Substitutions in a nanobody against an archaeal prolyl isomerase

The target is a peptidyl-prolyl cis-trans isomerase from Euryarchaeota.

Target sequence: MIKKGDKVKVHYIGRLVNGEIFDTSMEDVAKEEGIYNPERVYEPIEFVVGEGALIEGFEEAVIGMDIGEEKTVTIPPEKAYGERNEMLVQKVPLSAFEGADFEPEEGMMILAEGIPARITEVTDEYVTLDFNHELAGEDLVFTIIVVGKEDNE

Starting nanobody, numbered sequentially along the chain: QVQLVESGGGLVQAGGSLRLSCAASGYTFSIYLIGWFRQAPGKEREGVAAMFIEGGLTLYADSVKGRFTISRDKGKNTVYLQMDSLKPEDTATYYCAARLEARGVERYRQWGQGTQVTVSS

The two are predicted to dock like this:
Amino acid sequence: MIKKGDKVKVHYIGRLVNGEIFDTSMEDVAKEEGIYNPERVYEPIEFVVGEGALIEGFEEAVIGMDIGEEKTVTIPPEKAYGERNEMLVQKVPLSAFEGADFEPEEGMMILAEGIPARITEVTDEYVTLDFNHELAGEDLVFTIIVVGKEDNE
Amino acid sequence: QVQLVESGGGLVQAGGSLRLSCAASGYTFSIYLIGWFRQAPGKEREGVAAMFIEGGLTLYADSVKGRFTISRDKGKNTVYLQMDSLKPEDTATYYCAARLEARGVERYRQWGQGTQVTVSS
Repeated sequence: MIKKGDKVKVHYIGRLVNGEIFDTSMEDVAKEEGIYNPERVYEPIEFVVGEGALIEGFEEAVIGMDIGEEKTVTIPPEKAYGERNEMLVQKVPLSAFEGADFEPEEGMMILAEGIPARITEVTDEYVTLDFNHELAGEDLVFTIIVVGKEDNE
Repeated sequence: QVQLVESGGGLVQAGGSLRLSCAASGYTFSIYLIGWFRQAPGKEREGVAAMFIEGGLTLYADSVKGRFTISRDKGKNTVYLQMDSLKPEDTATYYCAARLEARGVERYRQWGQGTQVTVSS
């Protein structure tokens, strides 16, 4: 059974509560679900349990698993990508987009001074930019598959 | 891993000023966004100020705009929160927090232990 201090290799599939996939370590799953990124290396992730390399809820979930075991857990935001931070939601004047080669639209991803932001609202007067992580505030459903481990002796 | 240590809290009279420091250590080049949160007794933790390391964009909560300034020294290992025109409502524990460059399930955020700021009327 996996314990704190073990070095482990796992695969995972991450989904929103509504079933929508947002990430996976498995190439075939990424292709089947339409999220394949050819620049990404798809392989089991490797980490030492309890050293804080991964989101907290994920590290907690592998404790007590055996090699070859598959487990599905729901991880709350505080143990994943955190709650939404309202300070990271900024309204800017619509006039700031004069001279842009696009018209601002809700749902659009832009670079604001080189920093990714999502447009969440466009009015006659302002555009709302959201700098939060796209998964902030979300409960996340992870399926985790243990493919290997090295005991901490 | 990244460690964050806050300092500079204390007792100050309304209208006064205080400067908080956040010293970062460890794997600090992974820090993407760094900033300050605060939590008063019985209230939820709220964001106060943040700075994106690349580009230097700063963001502030509406309640502190014009009074608080986030800055970073040239060494990039210490972030400051200059708090001017302090009000009793600013009384809280102030936390430094960093958002880390992360792929997949890698650790996304790190917190400091907090420093108390008390503003007397």

Every structure and binding effect described here was predicted by computation, not measured.

The first step combined Ala50→Gly and Leu59→His in CDR2 with Glu106→Phe in CDR3. Ala50 had rested against the target's Met87, and Leu59 against Leu88, Gln90 and Phe131, while Glu106 only grazed the Ala53–Ile55 loop. This binder was predicted to engage the target far less tightly than the starting design, and was dropped. No reliable complex emerged. Weaker nonpolar packing from CDR2 was a plausible cause, though no single substitution could be blamed.

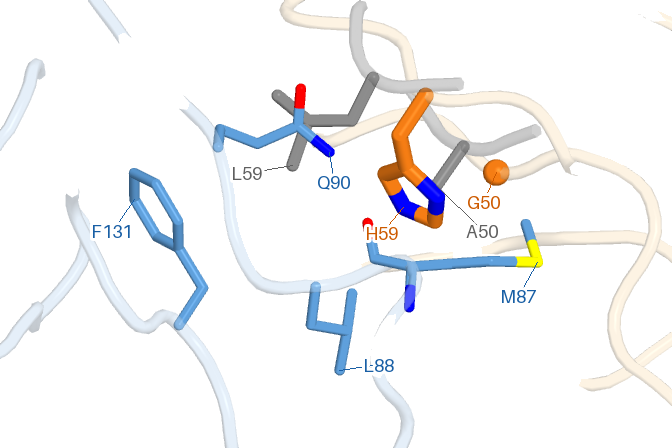
Leu59→His and Ala50→Gly near target Met87, Leu88, Gln90 and Phe131, with old side chains gray, new ones orange and target residues blue. Here and below, any dashes link polar atoms that lie close in one sampled model; only those that persist from model to model count as bonds in the text.

The second step was Arg109→Val in CDR3, where arginine had brushed the target's Gly82 and Glu83. In the prediction, this seemed not to matter for binding, so arginine stayed. Valine just reached the target's Tyr81, and the binder's Leu57 lost touch with Phe131. Apparently neither side chain at 109 contributed much.

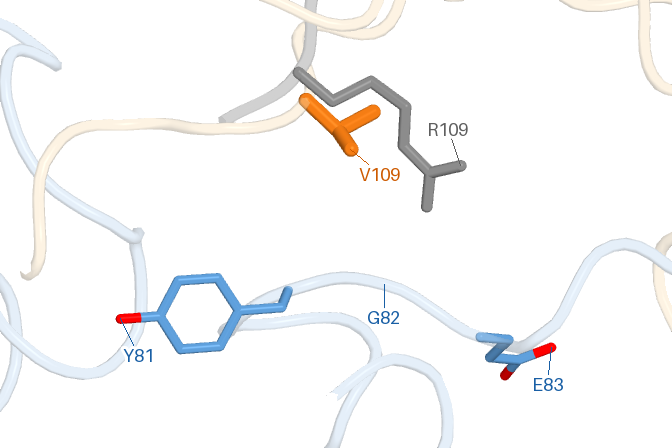
Arg109→Val beside target Tyr81, Gly82 and Glu83.

The third step made Val105→Met, Arg107→Lys and Tyr108→Phe in CDR3. Val105 had sat among the target's Tyr12, Leu54, Phe58 and Phe142, pairing its backbone with Ile55. Arg107 had lain against Gly52 and Leu54, pairing its backbone with Ala53, and Tyr108 had touched Tyr81 and His133. Following these substitutions, predicted binding was reduced, and none was kept. Both backbone pairings vanished: Met105 touched Ile55, Lys107 moved to Glu78 and Gly82, and Phe108 to Met87. The loop seemed to have slipped from its seat, perhaps because methionine was too long for the aromatic pocket.

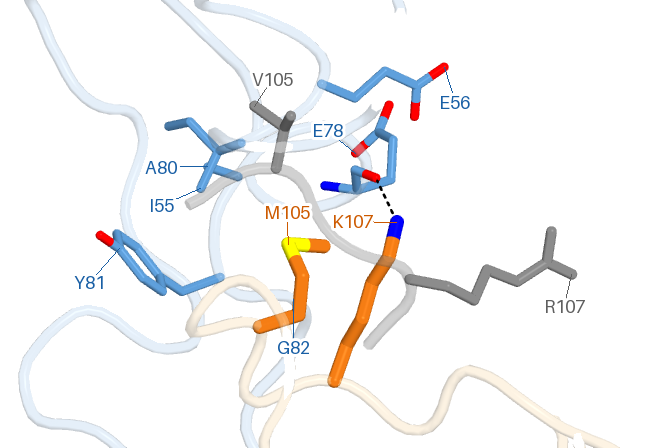
Val105→Met and Arg107→Lys near target Ile55, Glu78 and Gly82, with the old binder laid onto the new pose.

The fourth step was Arg99→Lys in CDR3, where arginine had hydrogen-bonded to the backbone of the target's Phe131. Compared with the best design so far, the variant showed a loss of predicted affinity and was set aside. Lysine merely skimmed the target's Leu88 and Asn132. It probably left a charge near the interface without a bond to compensate.

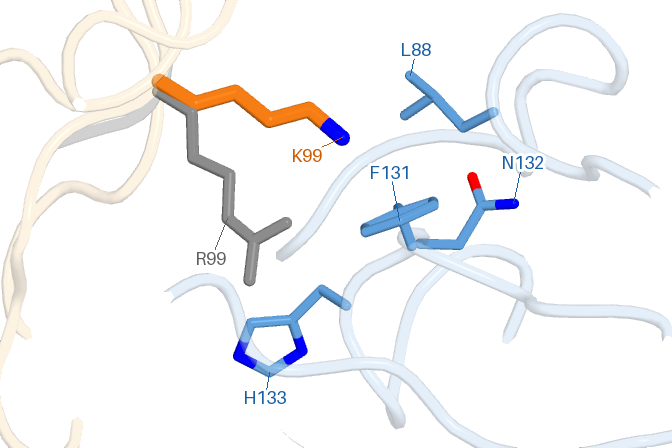
Arg99→Lys near target Leu88, Phe131, Asn132 and His133.

The fifth step replaced the same Phe131-bonded arginine through Arg99→Pro. In predicted binding, this variant was severely impaired and was discarded. Its placement on the target was uncertain. Proline restricts the backbone and lacks an amide hydrogen, so it may have distorted the base of CDR3.

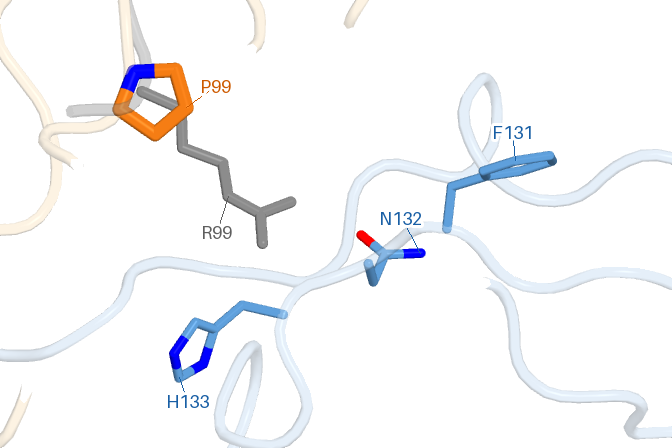
Arg99→Pro near target Phe131, Asn132 and His133.

The sixth step, Arg107→Leu, changed the residue lying along the target's Gly52, Ala53 and Leu54. This binder was expected to engage the target much less tightly than the best design so far, still the starting one. No dependable pose was found. The target is rich in acidic residues, and this position may suit a long, flexible, positive side chain better than a branched nonpolar one.

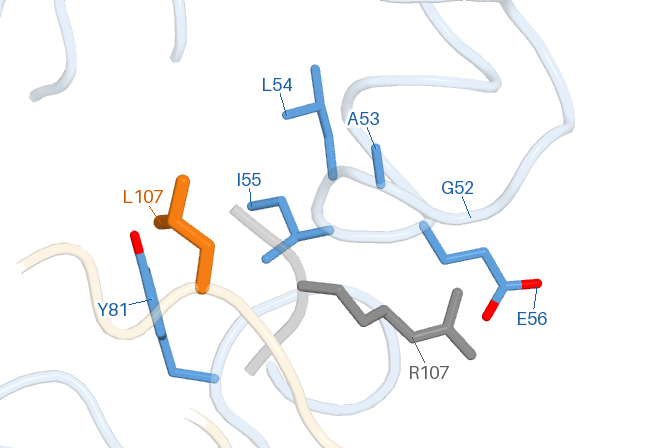
Arg107→Leu near target Gly52, Ala53 and Leu54, with the variant laid onto the earlier pose.

The seventh step was Gly104→Ala in CDR3, where the glycine backbone had hydrogen-bonded to the target's Tyr81. In the model, this seemed to hurt binding, so glycine remained. The bond survived, leaving the loss unexplained by contacts. The loop may need a backbone shape that glycine adopts more easily.

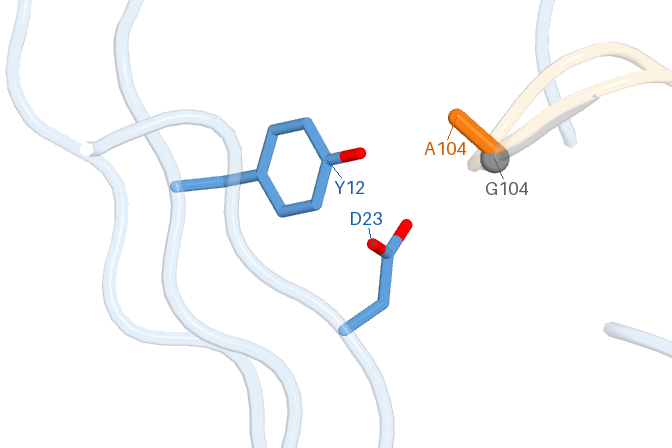
Gly104→Ala near target Tyr12 and Asp23.

The eighth step was Tyr32→Gly in CDR1, where the ring had lightly touched the target's Ile115 and Pro116. Following this substitution, predicted binding was enhanced, and the variant became the best design so far. Glycine made no lasting contact, so no new interaction explained the gain. Removing a bulky, little-used ring may have let neighboring loops settle.

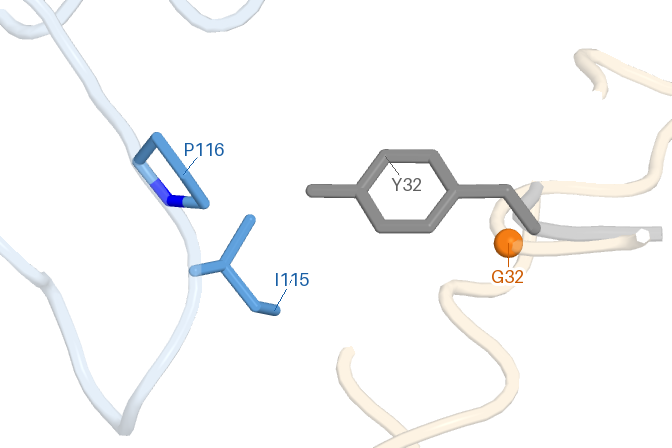
Tyr32→Gly near target Ile115 and Pro116.

The ninth step added Gly55→Arg in CDR2, with Arg107→Lys and Arg109→Leu. Gly55 had made no consistent contact, Arg107 had followed the target's Gly52–Leu54 stretch, and Arg109 had grazed Tyr81, Gly82 and Glu83. Compared with the best design so far, this binder showed a gain in predicted affinity, and all three substitutions were carried forward. Arg55 reached the target's Ile115, Lys107 kept the Ala53 pairing and Leu54 contact, and Leu109 stayed peripheral. The binder's Phe37 gained Met87, while its Leu33 left Leu88. The added packing may have helped, but the credit could not be divided.

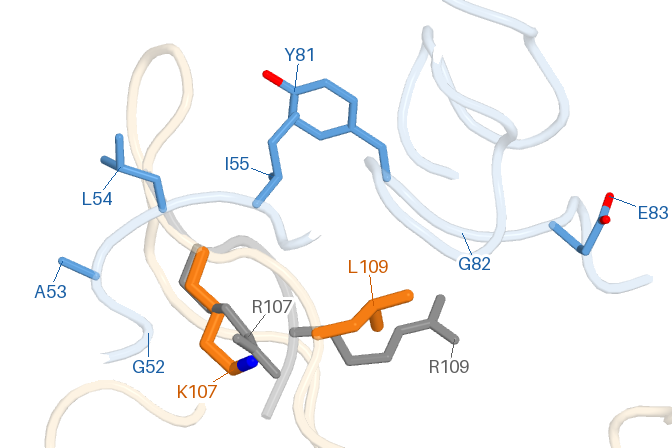
Arg107→Lys and Arg109→Leu near target Ala53, Leu54, Tyr81 and Gly82.

The tenth step tried Leu57→Lys in CDR2, with Glu106→Phe and Tyr108→Asn. Leu57 had covered the target's Ile115 and Phe131, Glu106 had skimmed Ala53–Ile55, and Tyr108 had leaned on Tyr81 and His133. Binding-wise, the variant was predicted to be impaired, and it was not retained. Lys57 turned to the target's Glu113, Phe106 met Ala53, Leu54 and Tyr81, and Asn108 kept tyrosine's partners. The binder's Phe37 and Ala50 lost Met87, and its Glu44 approached the like-charged Glu83. The lost nonpolar packing probably outweighed the new contacts.

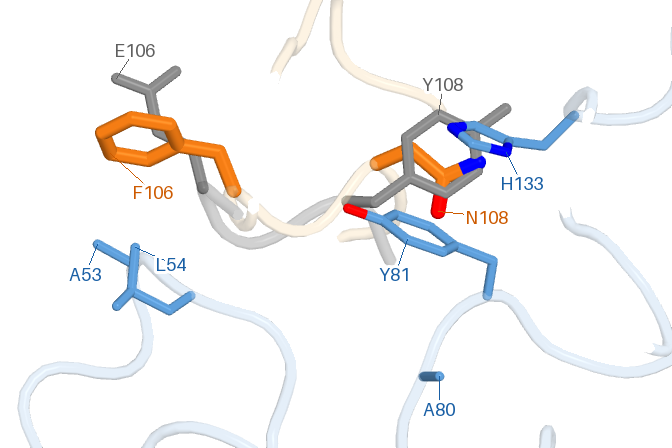
Tyr108→Asn and Glu106→Phe near target Ala53, Leu54, Tyr81 and His133.

The eleventh step combined Leu59→Asp, Arg99→Tyr and Tyr108→Lys. On the target, Leu59 had touched Leu88, Gln90 and Phe131, Arg99 the Phe131 backbone, and Tyr108 both Tyr81 and His133. This binder was modelled as engaging far less tightly than the best design so far and was rejected. It had no trustworthy pose. Placing charges at two packing positions was likely costly, although the tyrosine at 99 could also have contributed.

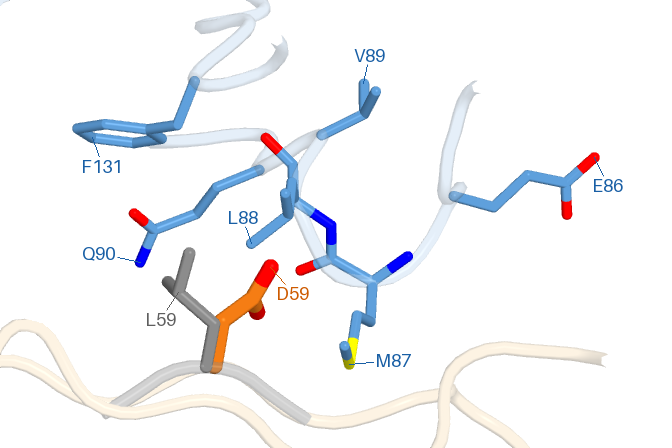
Leu59→Asp near target Leu88, Gln90 and Phe131, with the variant laid onto the earlier pose.

The twelfth step made Leu59→Phe, Glu106→Arg and Leu109→Asn. Leu59 had occupied the target's Leu88, Gln90 and Phe131 patch, while Glu106 and Leu109 lay at the fringes of Ala53–Ile55 and Tyr81–Gly82, respectively. Together these seemed to hurt predicted binding, and they were left behind. Phe59 kept leucine's partners and added Met87, which the binder's Phe37 lost. Arg106 touched Leu54, Asn109 disengaged, and Leu33 regained Leu88. These exchanges did not clearly explain the decline.

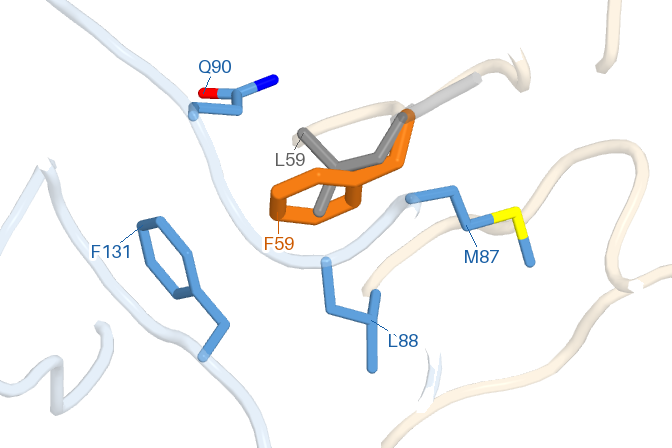
Leu59→Phe beside target Met87, Leu88, Gln90 and Phe131.

The thirteenth step introduced Arg99→Met, Val105→Pro and Leu109→Tyr. Arg99 had bonded to the target's Phe131, Val105 had filled the aromatic pocket, and Leu109 had brushed Tyr81 and Gly82. Following these substitutions, computed binding was enhanced, giving a new best design so far. Met99 only grazed Asn85, so the Phe131 bond was dispensable in this combination. Pro105 kept Tyr12, Phe58, Phe142 and the Ile55 backbone bond, while Tyr109 lay against Tyr81 and Gly82 and hydrogen-bonded to Asn85. The binder's Ala102 and Arg103 also gained Tyr81 and Asp23, respectively. Prolyl isomerases recognize proline, so Pro105 may have mimicked a substrate, though its effect was not isolated.

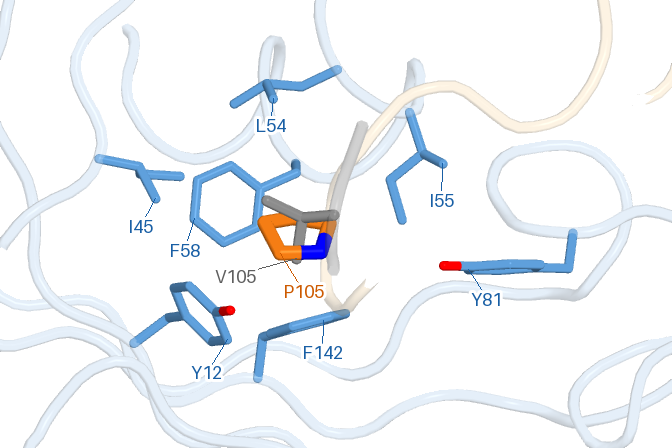
Val105→Pro among target Tyr12, Ile55, Phe58 and Phe142.

The fourteenth step tried Leu33→Glu in CDR1, with Arg103→Lys and Pro105→Tyr in CDR3. Leu33 had touched the target's Leu88, Arg103 had lain against Asp23 and the like-charged Arg40, and Pro105 had occupied the pocket. Compared with the best design so far, this binder showed a large loss of predicted affinity and was abandoned. No convincing complex formed in the model. Tyrosine may have overfilled the pocket, and glutamate was probably a poor partner for Leu88.

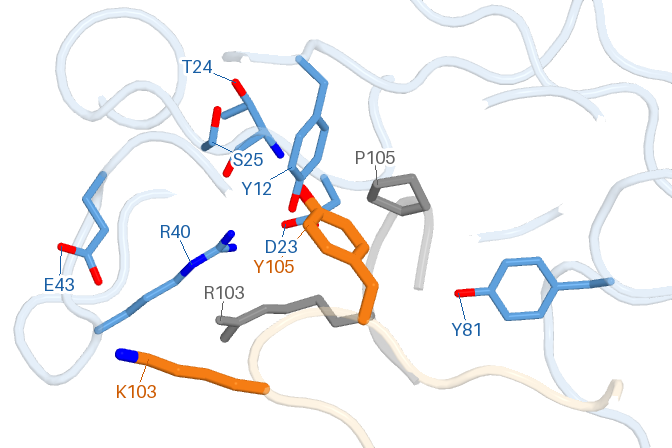
Pro105→Tyr and Arg103→Lys near target Tyr12, Asp23 and Arg40, with the variant laid onto the earlier pose.

The fifteenth step combined Arg55→Phe, Leu57→Tyr and Arg103→Asp. Arg55 and Leu57 had shared the target's Ile115, Leu57 also touching Phe131, and Arg103 had met Asp23 and Arg40. In predicted binding, the variant was greatly impaired and was not adopted. Phe55 spread over Glu113–Ile115, and Tyr57 traded Phe131 for a hydrogen bond to Gln90. Asp103 made no lasting contact, and the bonds from the binder's Gly104 to Asp23 and Tyr109 to Asn85 disappeared. Repulsion between Asp103 and the target's Asp23 may have unsettled CDR3.

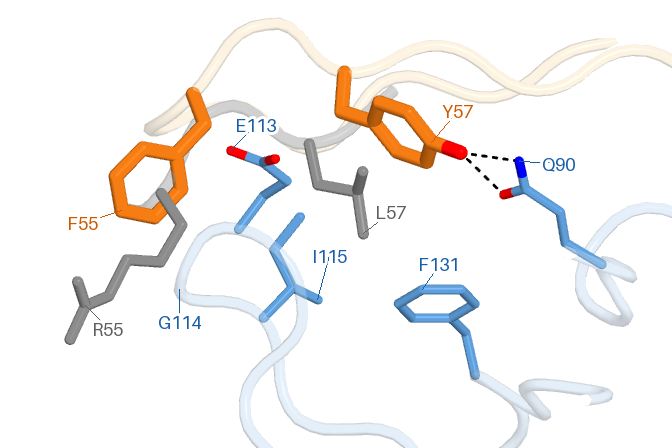
Leu57→Tyr and Arg55→Phe near target Gln90, Glu113, Ile115 and Phe131.

The sixteenth step was Tyr108→Met, where the ring had rested on the target's Tyr81 and His133. This binder was predicted to engage the target less tightly than the best design so far, so tyrosine stayed. Methionine kept both partners, but the binder's Ala102 and Tyr109 stopped packing on Tyr81, despite new contacts from Pro105 to Ile45 and Lys107 to Gly52. The rigid ring probably helped organize the loop around Tyr81.

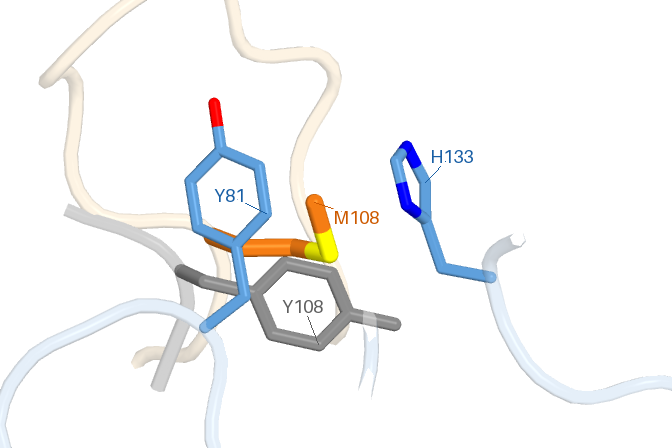
Tyr108→Met beside target Tyr81 and His133.

The best design overall came from the thirteenth step and carried Tyr32→Gly, Gly55→Arg, Arg99→Met, Val105→Pro, Arg107→Lys and Arg109→Tyr. It was predicted to bind far better than the start, with a confidently modelled interface.

Final sequence: QVQLVESGGGLVQAGGSLRLSCAASGYTFSIGLIGWFRQAPGKEREGVAAMFIERGLTLYADSVKGRFTISRDKGKNTVYLQMDSLKPEDTATYYCAAMLEARGPEKYYQWGQGTQVTVSS

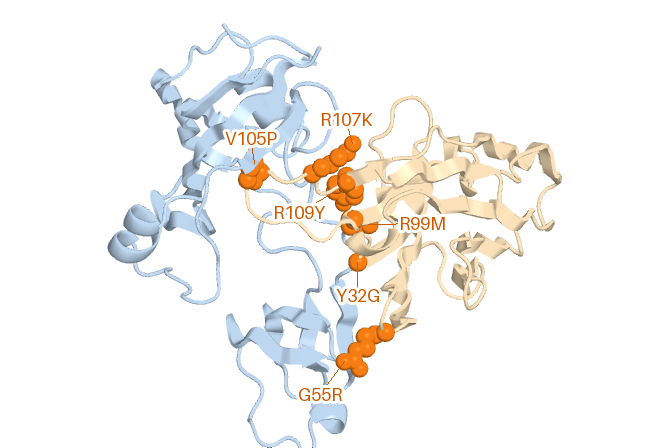
The final complex, with the target pale blue, the binder pale orange and side chains that differ from the start as orange spheres.

Against this target, the predictions favor a CDR3 that places a compact nonpolar residue at 105, proline in the best design, among the target's Tyr12, Phe58 and Phe142, with backbone bonds to Ile55 and Ala53. Around it, they favor glycine at 104, arginine at 103 beside Asp23, a long positive side chain at 107, and tyrosines at 108 and 109 against Tyr81. On the second patch, they favor nonpolar binder residues at 33, 37, 50, 52, 57 and 59 covering the target's Met87, Leu88, Ile115 and Phe131, with Arg55 at the edge and glycine at 32.

The predictions argue against alanine at 104, leucine at 107, methionine at 108, and lysine or proline at 99. Less certainly, since these substitutions came in groups, they discourage large side chains at 105, aspartate at 103, and charged or polar replacements for the leucines at 33, 57 and 59.